# Acyl carrier protein from Kaistia and a nanobody: a study in recognition

Target, acyl carrier protein (possibly one domain of it), numbered sequentially: MNPFNRSGNIELARSVIAAALELPTEGVPADGTIETVPGWDSIGHVRIILAIETHRGERLPPEEMLRAIDVPSVAELLG

Starting nanobody, the binder, also numbered sequentially: QVQLVETGGGLVQPGGSLRLSCAASGFTFSKYLMGWARQVPGKGLEWVSYIYSDGDAYYQDSVKGRFTISRDNAKSTVYLQMNSLKPEDTAVYYCATLHVDSDGFRARFSWGQGTQVTVSS

The structures and binding effects described here are all computed inferences; none has been measured.

## CDR2 position 50, CDR1 position 33 and the tip of CDR3

The first design is Y50E, in CDR2 of the binder. Its predicted grip on the target is looser than that of the reference, which at this point is the starting nanobody. In the reference, Y50 lies against V46, a nonpolar residue on a target helix. The model gives no trustworthy placement for E50, so its contacts cannot be read. A likely reason for the loss is that a charged carboxylate suits a greasy neighbor poorly. The reference is unchanged.

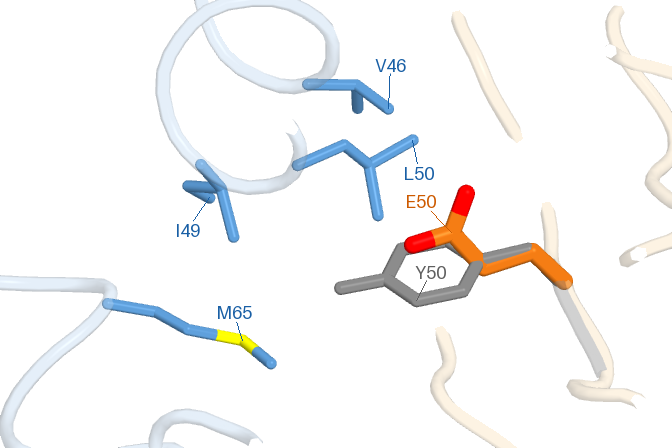
Y50E laid onto the earlier design's pose, with the old side chain gray, the new one orange and target residues V46, I49, L50 and M65 blue. The close-ups each come from a single predicted structure, whose polar contacts are dashed; only those that persist from model to model count as bonds in the text.

The next design is L33I, in CDR1, and its entry lists a null predicted effect on binding. L33 only grazes the target's L50, and I33 does the same. The two side chains are both nonpolar and of equal size, which probably explains why so little changes. The reference keeps L33.

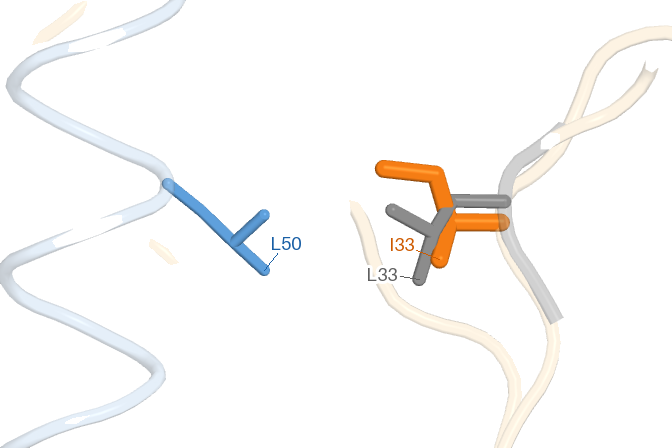
Close-up of L33I beside target residue L50.

With S102G, in CDR3, predicted binding holds steady. S102 has no lasting contact with the target in the reference, and the modelled position of G102 is too uncertain to interpret. Removing a small side chain that touches nothing would be expected to cost little. S102 stays in the reference.

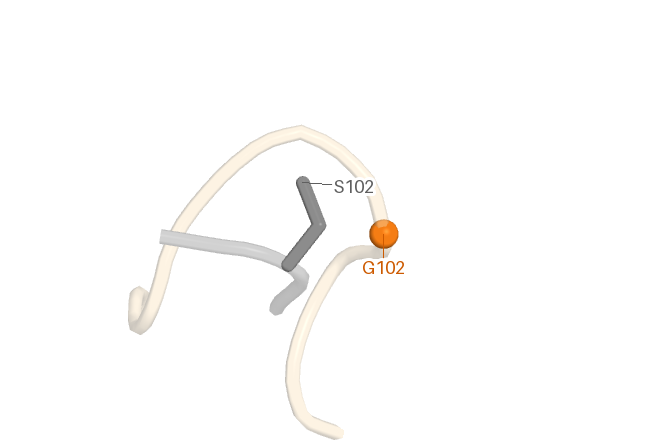
Close-up of S102G, with no target residue near enough to be drawn.

## CDR2 position 52 and CDR3 position 100

Y52F returns to CDR2 and removes a single hydroxyl group. The variant's predicted grip on the target is looser than before. In the reference, Y52 hydrogen-bonds to the target's E53 and rests against R59. The placement of F52 is not reliable, but phenylalanine cannot make the hydrogen bond to E53, and that may account for the loss. Y52 is kept.

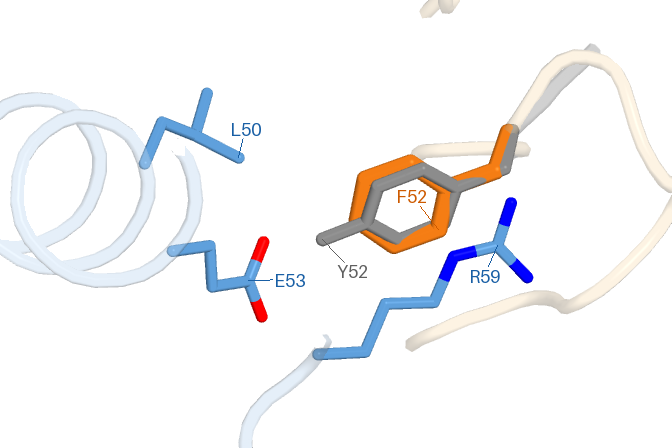
Y52F laid onto the earlier design's pose, with target residues L50, E53 and R59.

The entry for Y52D, at the same position, lists its predicted effect on binding as unfavorable. An acid here could in principle attract R59, but it would also sit near the negative charge of E53, and it gives up the aromatic ring. Either could contribute; the model does not settle on a position for D52, so the contacts cannot decide. The reference again keeps Y52.

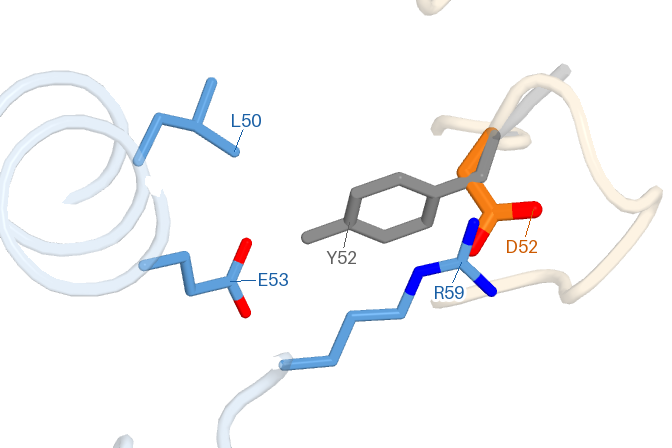
Y52D laid onto the earlier design's pose, with target residues L50, E53 and R59.

With V100Y, in CDR3, binding is predicted to weaken. V100 is a compact side chain in contact with L50 and T54 of the target. Y100 has no dependable modelled placement. Tyrosine is much larger than valine, so crowding is a plausible cause, though the contacts cannot confirm it. V100 remains in the reference.

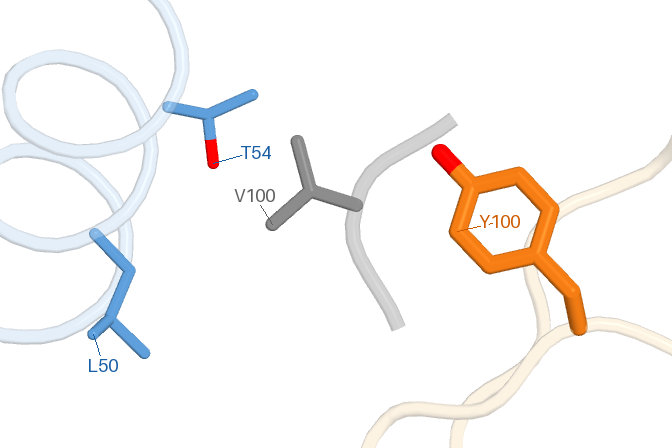
V100Y laid onto the earlier design's pose, with target residues L50 and T54.

Y52P puts proline at position 52, and the variant's predicted grip on the target is looser than before. Proline has neither the hydroxyl that reaches E53 nor the aromatic ring that lies against R59, so the loss of both is a reasonable inference. Its own contacts are too uncertain to describe. The reference does not change.

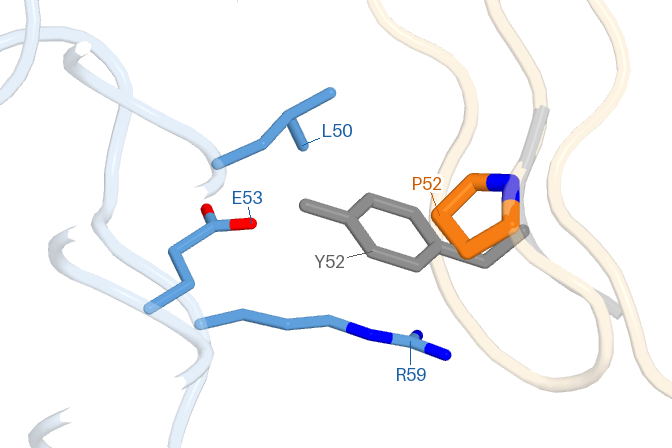
Y52P laid onto the earlier design's pose, with target residues L50, E53 and R59.

## The CDR2 edge: positions 58, 52 and 54

The entry for Y58R, toward the end of CDR2, lists its predicted effect on binding as strongly favorable. Y58 touches the target's P62 and M65. R58 keeps both contacts, and its side chain adds a hydrogen bond to the backbone of L60. Nearby, the binder's W47 now meets M65, and Y50 gains L50 and M65. The added polar contact, made without giving up the nonpolar ones, probably helps. Y58R is carried forward, and this design becomes the reference.

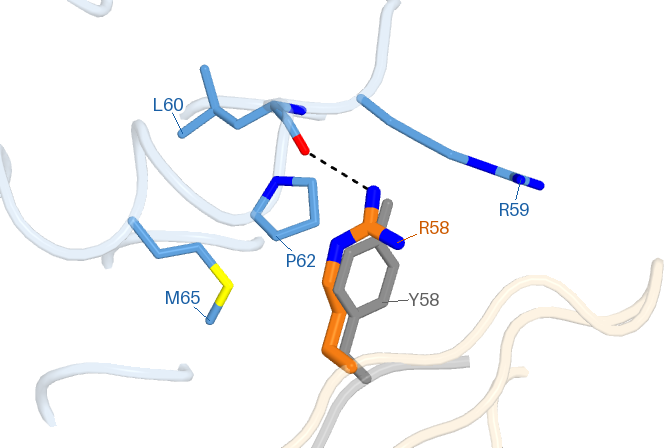
Close-up of Y58R with target residues R59, L60, P62 and M65.

Y52F is now tried again, this time beside R58. With it, binding is predicted to weaken greatly. Y52 still bonds to E53 and lies against R59 in the new reference, while F52 again lacks a reliable placement. The missing hydroxyl remains the simplest explanation. Y52 stays.

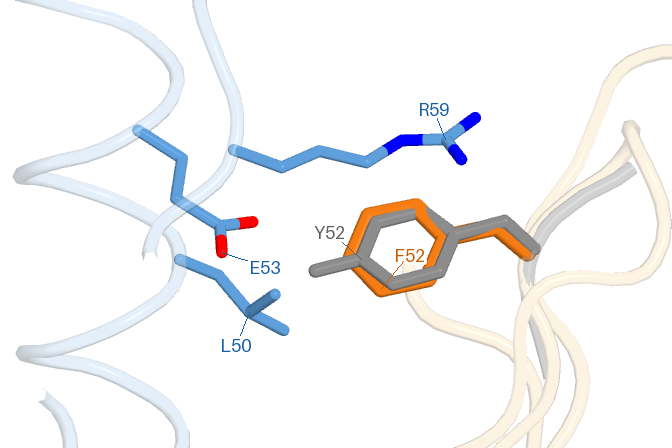
Y52F laid onto the earlier design's pose, with target residues L50, E53 and R59.

D54A replaces a CDR2 acid with a small nonpolar residue. The variant's predicted grip on the target is much looser than before. D54 forms a salt bridge with the target's R59, and alanine has no charge with which to form one. That loss likely matters, even though the variant's interface is not modelled with confidence. The reference keeps D54.

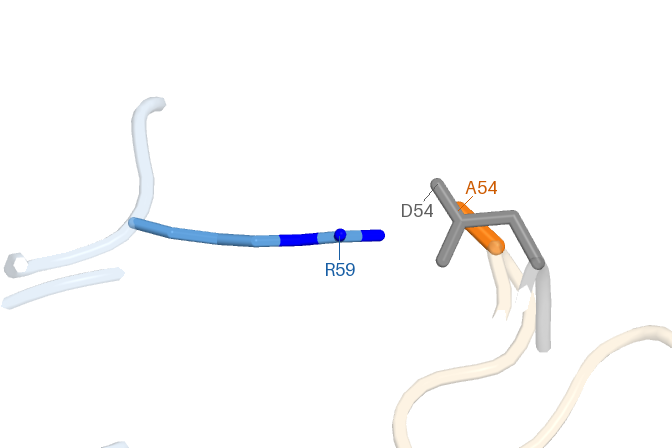
D54A laid onto the earlier design's pose, with target residue R59.

The entry for R58V lists its predicted effect on binding as strongly unfavorable. V58 still reaches M65 but loses P62 and the hydrogen bond to the backbone of L60. W47 and Y50 also lose their contacts with M65, while A107 gains a backbone hydrogen bond to R47 of the target. Valine is short and nonpolar, so it probably cannot replace what arginine supplies. R58 is retained.

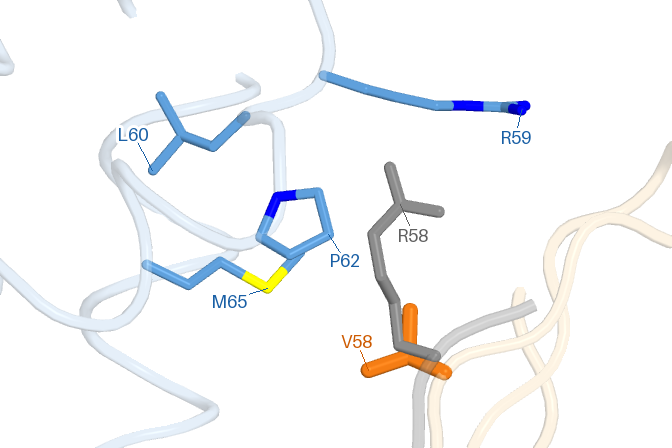
Close-up of R58V with target residues R59, L60, P62 and M65.

## CDR2 positions 50, 56 and 54

Y50E also gets a second hearing in the new reference, where Y50 contacts V46, L50 and M65. With it, binding is predicted to weaken greatly. The position of E50 is again unresolved, but all three of the target residues that Y50 touches are nonpolar, a poor setting for a negative charge. Y50 stays in place.

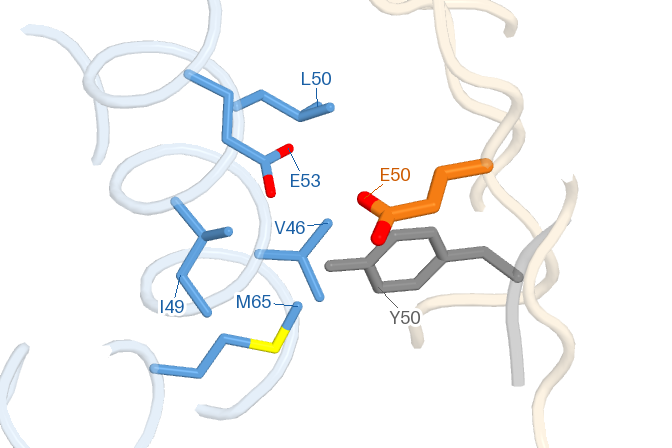
Close-up of Y50E with target residues V46, I49, L50, E53 and M65.

D56S changes the second CDR2 acid that pairs with R59. The variant's predicted grip on the target is much looser than before. Serine is polar but uncharged, so it cannot preserve the salt bridge that D56 makes. This is the likeliest reason for the loss, although S56 itself is not placed with confidence. D56 remains.

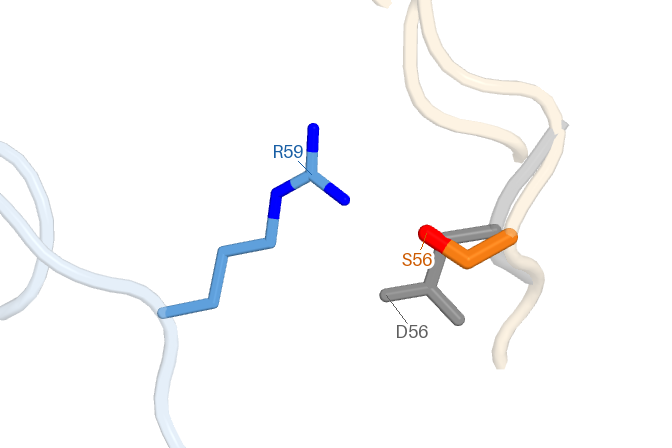
D56S laid onto the earlier design's pose, with target residue R59.

The entry for D54Y lists its predicted effect on binding as strongly unfavorable. Tyrosine offers an aromatic surface and a hydroxyl, but no negative charge to pair with R59. As with D54A, the lost salt bridge is a sufficient inference, and the contacts of Y54 are too unsure to add detail. The reference is unaltered.

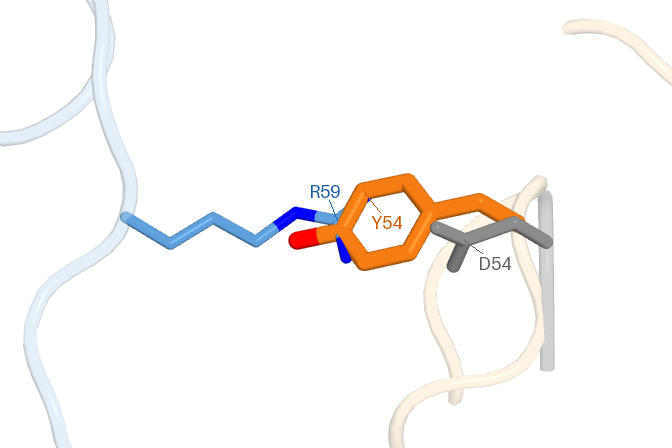
D54Y laid onto the earlier design's pose, with target residue R59.

## CDR3 positions 98 and 105, with CDR2 position 56

With L98V, in CDR3, binding is predicted to improve. The direct contacts do not explain why: L98 rests against the target's L50, whereas the shorter V98 hardly meets it, and the binder's L33 loses its own contact with L50. In exchange, R106 comes to lie against A19. That gain may contribute, but the cause stays open. L98V is carried forward alongside Y58R, and the design with both is the new reference.

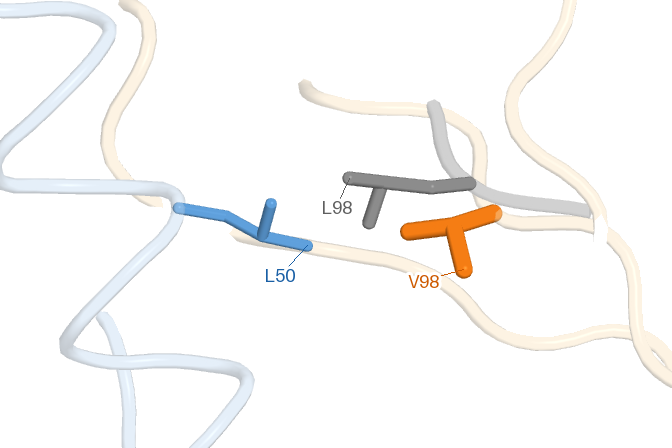
Close-up of L98V with target residue L50.

D56N is nearly a change of charge alone, since asparagine closely matches aspartate in size. The variant's predicted grip on the target is much looser than before. D56 pairs with R59 in the reference, and N56 has no dependable placement. The result fits a need for negative charge here, in line with D56S. D56 is kept.

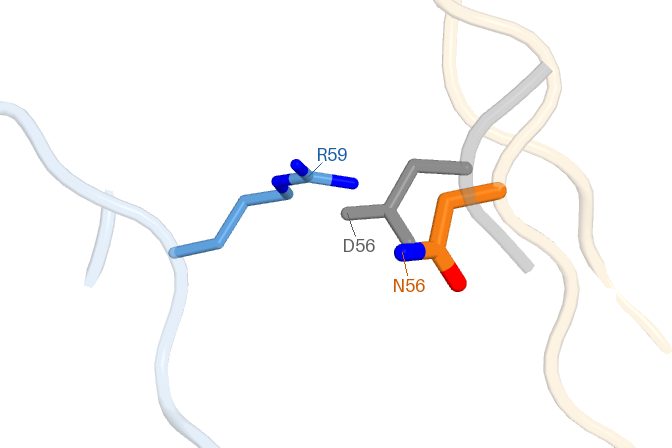
Close-up of D56N with target residue R59.

The entry for F105I, in CDR3, lists a null predicted effect on binding. F105 touches V16, A51 and H55 of the target; I105 loses these and meets A19 instead, while the neighboring G104 gains a backbone hydrogen bond to T54. These gains may offset the losses. The reference keeps F105.

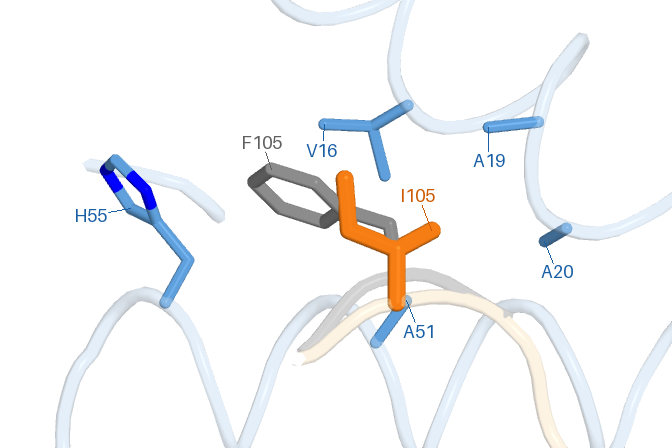
Close-up of F105I with target residues V16, A19, A20, A51 and H55.

The best design overall is therefore the starting nanobody with Y58R + L98V, predicted to bind far better than the start.

Final nanobody: QVQLVETGGGLVQPGGSLRLSCAASGFTFSKYLMGWARQVPGKGLEWVSYIYSDGDARYQDSVKGRFTISRDNAKSTVYLQMNSLKPEDTAVYYCATVHVDSDGFRARFSWGQGTQVTVSS

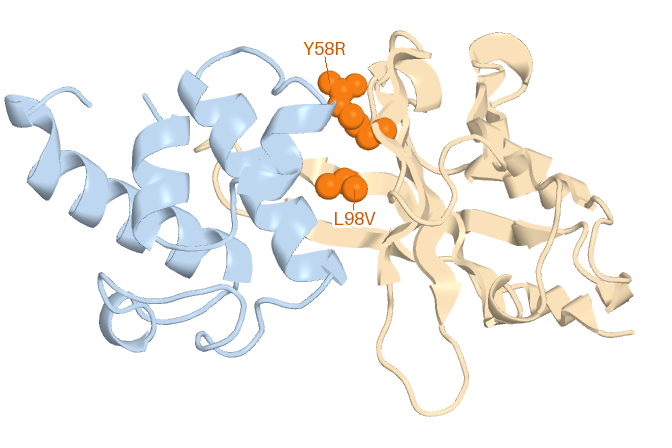
The whole final complex, target pale blue and binder pale orange, with the side chains that differ from the start as orange spheres.

## What this target wants from a binder

The predictions favor a CDR2 that answers R59 with negative charge. D54 and D56 each form a salt bridge with it, and every uncharged replacement tried at either position is predicted to be far worse. Position 52 favors tyrosine, which combines a hydrogen bond to E53 with an aromatic face against R59; phenylalanine, aspartate and proline all fall short.

Position 50 favors a large aromatic side chain against V46 and M65, and a negative charge is best avoided there. Position 58 favors arginine, long enough to touch P62 and M65 and polar enough to bond to the backbone of L60. Tyrosine and valine are both predicted to be much weaker there.

CDR3 gives softer lessons. Valine is favored at position 98, for reasons the contacts leave unclear, and only with R58 already present. Tyrosine is disfavored at position 100, while position 105 accepts phenylalanine or isoleucine. Positions 33 and 102 tolerate the small changes tried, though only in the starting nanobody. L45, W47, A107 and F109 also line the modelled interface, but no replacement tests them.